Minibinder design against Leucobacter UPF0102 protein FB468_0981

A phenylalanine on a strand, just ahead of a loop rich in glycine and proline, is the landmark of this site on the Leucobacter UPF0102 protein FB468_0981. Beside it runs a helix bearing both aliphatic side chains and arginines. The binder has 67 residues and meets the site with two helices. Every structure and outcome here is a computational prediction, and none is measured.

Target sequence: MNDALHTPNTAAPAAPAVPAVPAAPAAPAAPSGGSHNQRLGSLGERIAERQLVATGLSTLERNWRCRYGELDLIMKDGDTFVAVEVKTRSGTGYGSPLEAITPRKAARLRRLLLEWSTVTGNRARPLRVDAVGVTFGSPGGAPQVTHLRAVA

Starting binder: DEEDEDEDSEEEREFLREFREQFREFKKALREAPSSGDDPDVEFQEEILEIFEEFLEEMERDLEEEQ

Structure prediction before any mutation:
């Protein structure tokens, strides 16, 4: 018997007619001025995802959008649904990329995760917001990954 | 605007060159690391290396399409 917490089977038609993002003009824009920053962010998200999968989480959504905003990753950690905010930097500066996660930002991310859980029928599960920083340019070539659990 | 796109393309190519160097350094470091054959960090780093390589290929392809 499959555990519904690991693979939420949302084939139920309760929410198939609800387009969560009626105005999602996130059409792929042609790269311009800051295009490598967008690609760097995508690379950071893929690396963060693999790091968290290696520690036992599983991916449920990538780049989930609704009319209130967007979430980089939604993952599952045991019974807990986790929104993961990924911040990426290409430099050897000493500041953490995670300094930009304010309490207000974390609360907004948690509200977005609640919205996702509602529209997908995954209510009544614990919710958590994590942050992952990915920094390139370190000696040795490997990206540096920092994971902060439960920032909200 | 085409002049801005040319400068953006040069910036993207320089970024690509820098990330290729990081990829080569990462690959070399992983290859030279002592391995007992069952280190999960090595397996994970090989996956990261694959993601890194795919990223570089995507960037290179996209820059060629812009020309």
């Amino acid at each position: 018997m499959n555990d519904a917490l690991h693979t939420p089977n949302t084939a139920a038609p309760a929410a198939p007619a609800v387009p969560a993002v009626p105005a999602a003009p996130a059409a792929p824009a042609a790269p311009s001025g800051g295009s490598h920053n967008q690609r760097l962010g995508s690379l950071g998200e893929r690396i963060a995802e693999r790091q968290l999968v290696a520690t036992g989480l599983s991916t449920l959504e990538r780049n989930w959008r609704c009319r209130y905003g967007e979430l980089d990753l939604i993952m599952k950690d045991g019974d807990t649904f986790v929104a993961v905010e990924v911040k990426t930097r290409s430099g050897t500066g000493y500041g953490s990329p995670l300094e930009a996660i304010t309490p207000r930002k974390a609360a907004r991310l948690r509200r977005l995760l609640l919205e996702w859980s509602t529209v997908t029928g995954n209510r009544a599960r614990p919710l958590r917001v994590d942050a992952v920083g990915v920094t390139f340019g370190s000696p040795g070539g490997a990206p540096q990954v920092t994971h902060l659990r439960a920032v909200a | 605007d085409e002049e801005d796109e040319d400068e953006d393309s040069e910036e993207e190519r320089e970024f690509l060159r820098e990330f290729r160097e990081q990829f080569r350094e990462f690959k070399k470091a992983l290859r030279e690391a002592p391995s007992s054959g069952d280190d999960p960090d090595v397996e994970f780093q090989e996956e990261i290396l694959e993601i890194f390589e795919e990223f570089l290929e995507e960037m290179e392809r996209d820059l060629e399409e812009e020309q």

Substitutions are always in the binder. Each mutant is made from, and compared with, the best design so far, called the incumbent.

1. F15D with E66R ranks far worse. In the starting design, F15 on helix 1 lies against the target's H36 and L40, while E66 ends helix 2 with no steady contact. The mutant cannot be placed confidently. A short, charged side chain is a poor replacement for a ring next to leucine, but the charge reversal at 66 may also contribute.

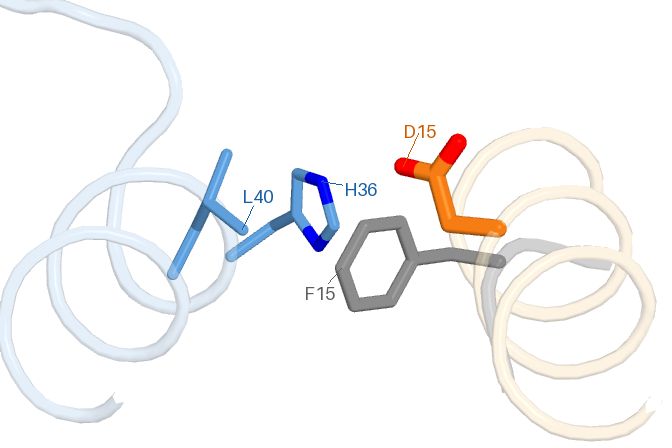
F15D beside H36 and L40, with the old side chain gray, the new one orange and target residues blue. Only one of the repeated predictions is pictured each time, with dashes for its possible hydrogen bonds; a bond that most other predictions lack is treated as absent in the text.

2. L16F with D62N ranks worse. Neither residue at 16 holds a contact. D62 on helix 2 forms a salt bridge with the target's R39, which neutral asparagine only grazes. Binder E12 picks up that arginine, while binder F19 leaves the target's S90. The lost charge pair at 62 is one possible cost.

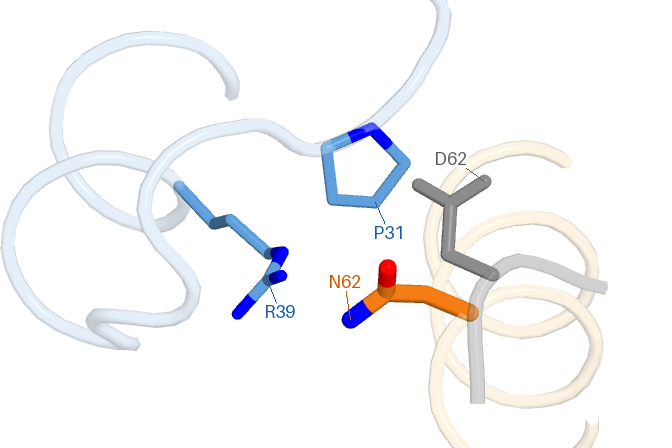
D62N with the target's P31 and R39.

3. E11G with E66R is expected to be a weaker binder. Position 11 merely brushes the target, at G33 before and H36 after. R66 brings a positive charge close to the target's R39. Repulsion may explain the drop, as may glycine's tendency to loosen a helix.

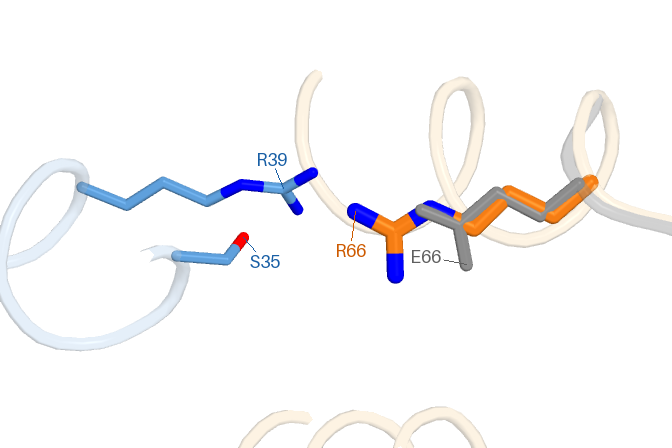
E66R near the target's S35 and R39, with the old binder laid onto the new pose.

4. F15Y with E47V ranks far worse. No reliable pose remains. Tyrosine adds a hydroxyl to the ring that meets the target's H36 and L40, and valine removes an acid from the fringe of its R50. The hydroxyl may fit badly, or the branched valine may unsettle helix 2.

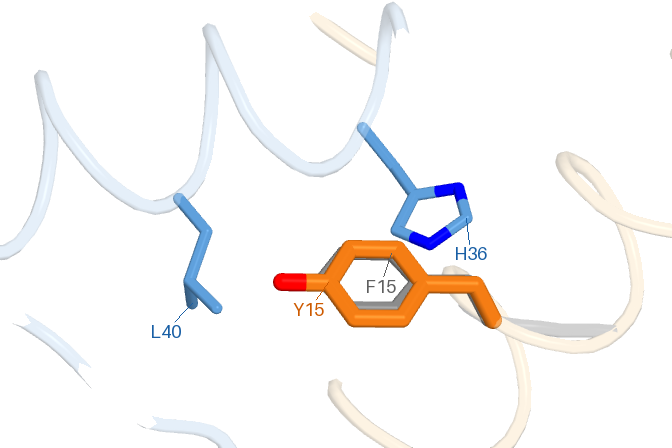
F15Y overlaid on the earlier pose, beside the target's H36 and L40.

5. E58D with D62E ranks worse. E62 keeps the salt bridge to the target's R39, while the shorter D58 loses a faint contact with the same arginine. Such small contact changes do little to explain the result.

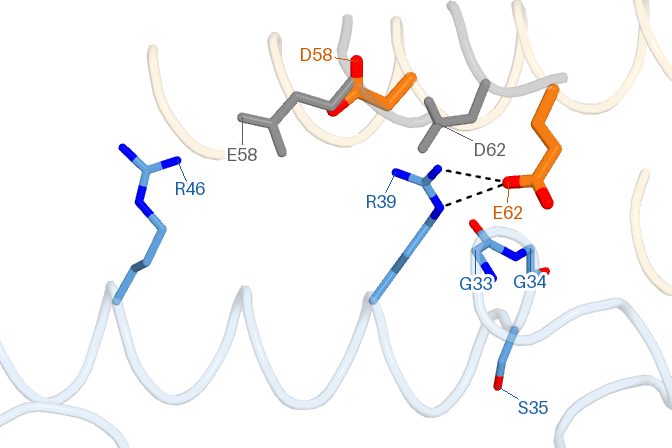
D62E and E58D with the target's G33, G34, S35, R39 and R46.

6. For E25K with F55I, the ranking is far worse. E25 on helix 1 rests on the target's G140, and F55 on helix 2 covers its R39 and L43. The mutant has no dependable placement. Isoleucine may lack the reach and flat face to cover that patch, though the lysine could share the blame.

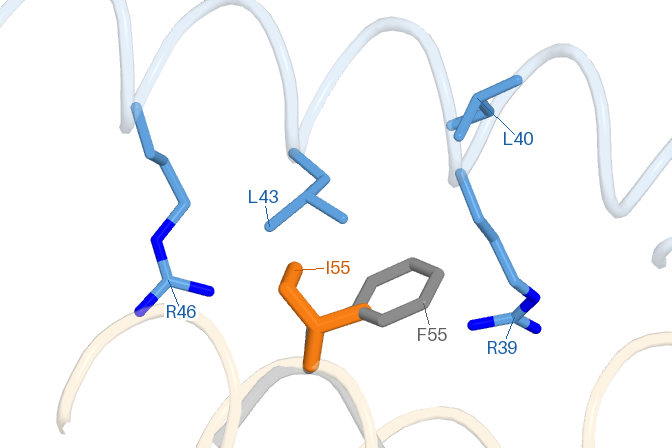
F55I overlaid on the earlier pose, with the target's R39, L40, L43 and R46.

7. E12Q with F19Q ranks far worse. In the incumbent, helix 1 hydrogen-bonds to the target's S35 and H36 backbone through E12, and sits against its L40, S90 and F136 through F19. The mutant's pose is uncertain. Glutamine can still hydrogen-bond, so the polar group at the mostly hydrophobic 19 site is the likelier problem.

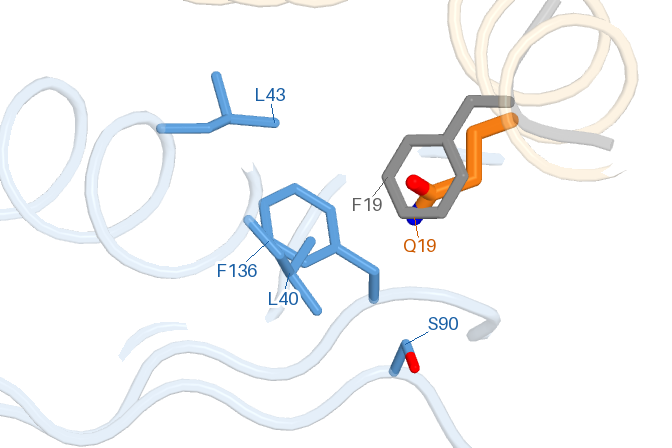
F19Q overlaid on the earlier pose, among the target's L40, L43, S90 and F136.

8. E12D with F52M ranks better. The shorter D12 touches the target's G34 and hydrogen-bonds to the S35 backbone and to H36. On helix 2, position 52 moves from the target's F136 to P143. Binder Q22 gains contact with G141, and the target's L40 passes from binder F19 to F55. The helices may be seated more snugly, though neither substitution can take sole credit. Both enter the incumbent.

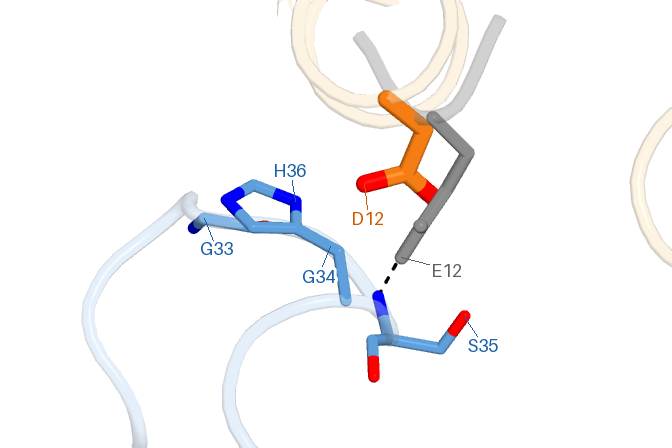
E12D with the target's G33, G34, S35 and H36.

9. E25D with D62F ranks about the same. D25 gives up a hydrogen bond to the target's G140 backbone and scarcely reaches the loop. F62 lies against the target's R39 in place of the salt bridge. An aromatic ring can pack well on arginine, which may offset the losses. Neither substitution is kept.

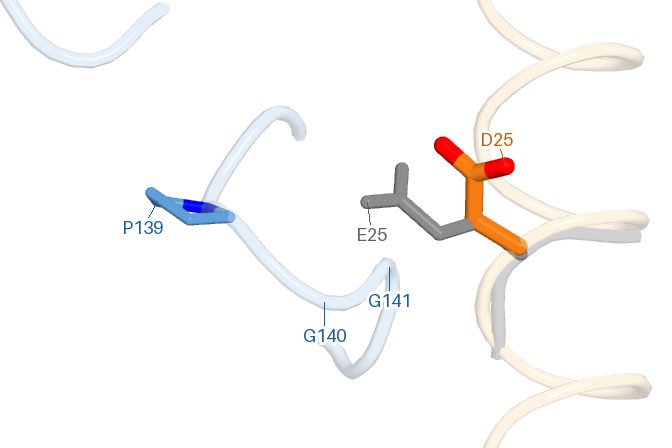
E25D beside the target's P139, G140 and G141.

10. F19M with E58I is predicted to bind more weakly. F19 spans the target's L43 and F136, whereas methionine reaches only F136. In this incumbent E58 forms a salt bridge with the target's R39, and isoleucine makes no lasting contact. Either loss could matter, and D12's hold on G34 and S35 slips too.

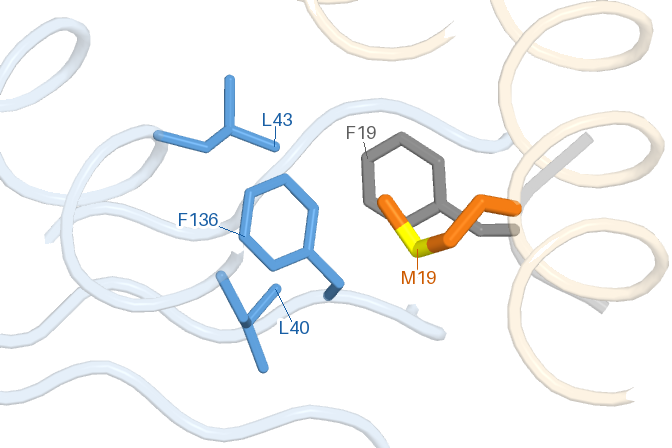
F19M with the target's L40, L43 and F136.

11. D12Y with E25R ranks worse. Y12 leans on the target's H36 without the aspartate's hydrogen bonds, and binder F15 shifts from H36 to S90. R25 bonds to the target backbone at S138 and P139 rather than G140. These new loop contacts apparently do not repay the disruption around the histidine.

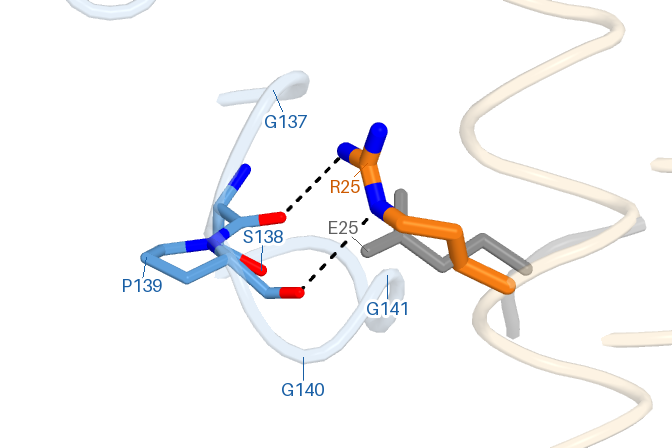
E25R along the target loop from G137 to G141.

12. I51Q with D62L gives a far worse ranking. I51 on helix 2 lies against the target's R46 and R50, probably along their hydrocarbon stems. The mutant makes this position polar and also removes the acid that pairs with the target's R39. No confident pose results, and the two effects cannot be separated.

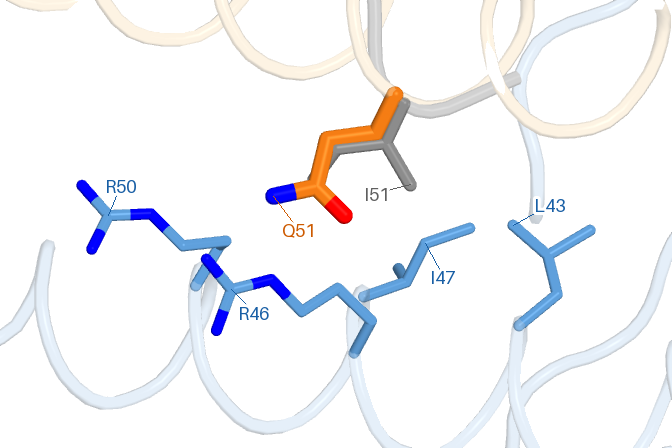
I51Q overlaid on the earlier pose, with the target's L43, R46, I47 and R50.

13. D8E with F44W ranks worse. D8 rests on the target's G34, which E8 only skims. On helix 2, tryptophan keeps the phenylalanine's contacts with the target's Q51 and A54 but loses R50. Binder F55 also leaves the target's L40, so the larger ring may be nudging the helix out of place.

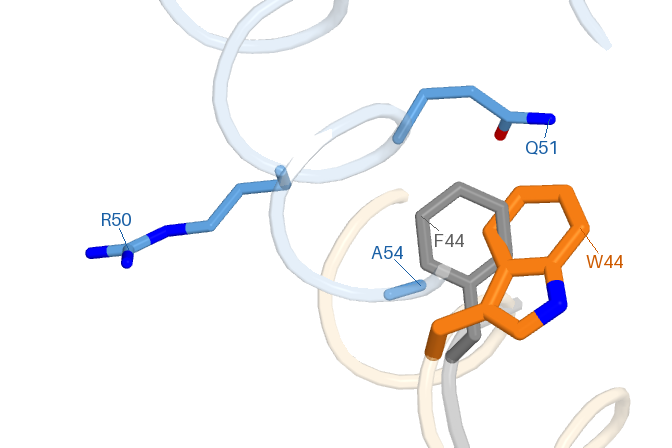
F44W against the target's R50, Q51 and A54.

14. P40G with F44L is expected to be a stronger binder. Binder position 40 has no steady contact either way, and leucine meets the same R50, Q51 and A54 on the target. D12 even loses its G34 and S35 backbone contacts, so the contacts do not explain the gain. A smaller side chain or a freer start to helix 2 may help. Both substitutions are carried forward.

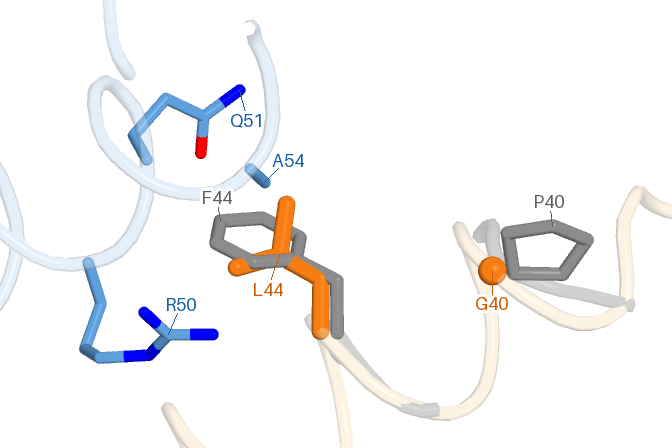
F44L and P40G with the target's R50, Q51 and A54.

15. F15D with D62N ranks worse. This time a pose survives with D15, which touches and hydrogen-bonds to the target's H36 but abandons L40. N62 hardly reaches the target's R39. Binder F19 and D12 take up L40 and R39 respectively, yet this seems not to replace the lost ring and charge.

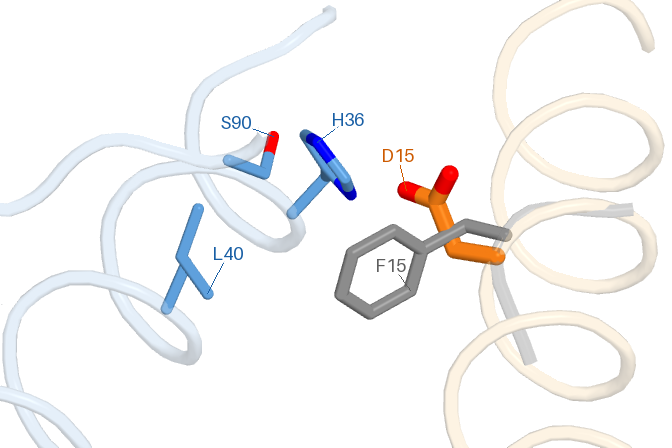
F15D with the target's H36, L40 and S90.

16. E11R with I48L is a weaker binder in the prediction. R11 drops the glutamate's faint contacts with the target's G33 and H36. I48 on helix 2 joins the target's I47 and P143, while leucine meets I47 and R50. Isoleucine's shape may be better for linking the target's helix and loop.

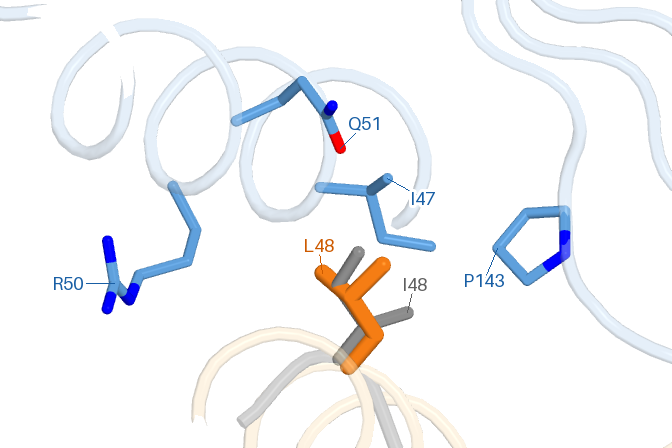
I48L among the target's I47, R50, Q51 and P143.

17. R61A with E64A leaves the ranking essentially unchanged. Both positions lie late in helix 2 and hold no target contact before or after, which probably explains the tolerance. Binder D8 and D12 pick up contacts along the target's G34 to H36 without evident benefit. The incumbent stays.

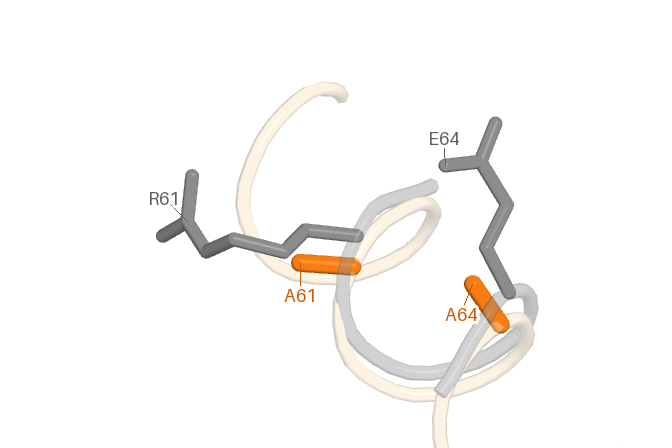
R61A and E64A, with no target residue near enough to draw.

18. F15Y with I48Q ranks far worse. The prediction finds no trustworthy pose. Both substitutions put polar groups on hydrophobic contacts, against the target's H36 and L40 at 15, and its I47 and P143 at 48. Both mutants containing F15Y lose their pose, which casts suspicion on the hydroxyl without isolating it.

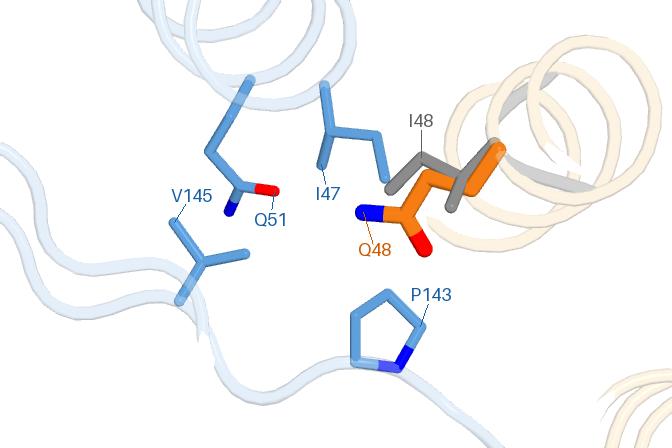
I48Q overlaid on the earlier pose, with the target's I47, Q51, P143 and V145.

19. With F26T and F55Y, the mutant ranks far worse. F26 on helix 1 covers the target's G141, A142 and P143, and its backbone hydrogen-bonds to that of G140. Threonine bonds to the G141 backbone but packs against A142 alone. Y55 retains the target's R39, L40 and L43. Lost loop coverage is the visible cost, although the new hydroxyl may also be unfavorable.

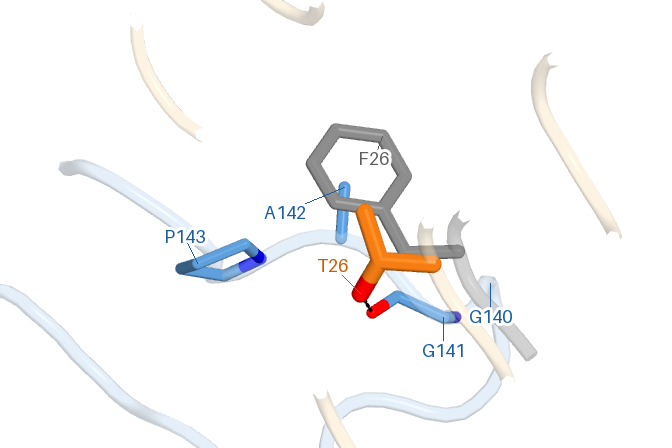
F26T beside the target's G140, G141, A142 and P143.

The best design overall is mutant 14, carrying E12D, P40G, F44L and F52M. It ranks far better than the start and has a confidently predicted interface.

Final binder: DEEDEDEDSEEDREFLREFREQFREFKKALREAPSSGDDGDVELQEEILEIMEEFLEEMERDLEEEQ

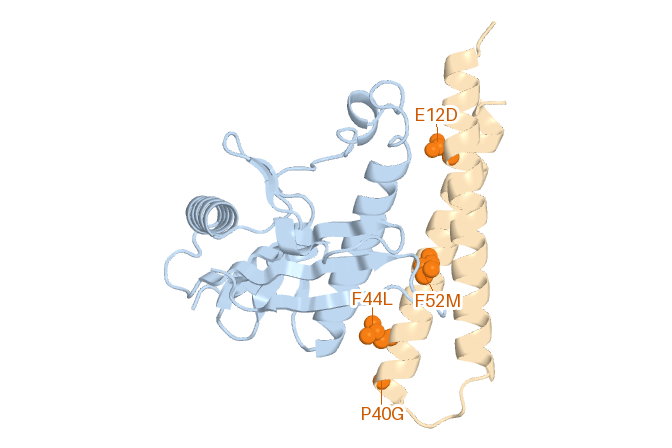
The final complex, with the target pale blue, the binder pale orange and side chains that differ from the start as orange spheres.

The predictions favor a hydrophobic center with acids along its edge, although paired substitutions make each position's preference an inference. Helix 1 does best with phenylalanines: F15 on the target's H36 and L40, F19 on L43 and F136, and F26 on G141 to P143. A short acid at binder position 12 hydrogen-bonds to S35 and H36, and binder Q22 bonds to the G137 backbone.

On helix 2, the favored side chains are L44 against the target's R50, Q51 and A54, I48 on I47 and P143, I51 on R46 and R50, and M52 on P143. Binder F55 covers R39, L40 and L43, with M59 alongside on H36 and R39. Binder E47, E54 and D62 pair with R50, R46 and R39 respectively, though a mutant with phenylalanine at 62 holds its rank.

The predictions disfavor polar replacements at binder positions 15, 19, 26, 48 and 51, extra bulk at 12 or 44, and positive charge near the target's R39. Binder positions 61 and 64 appear to tolerate alanine.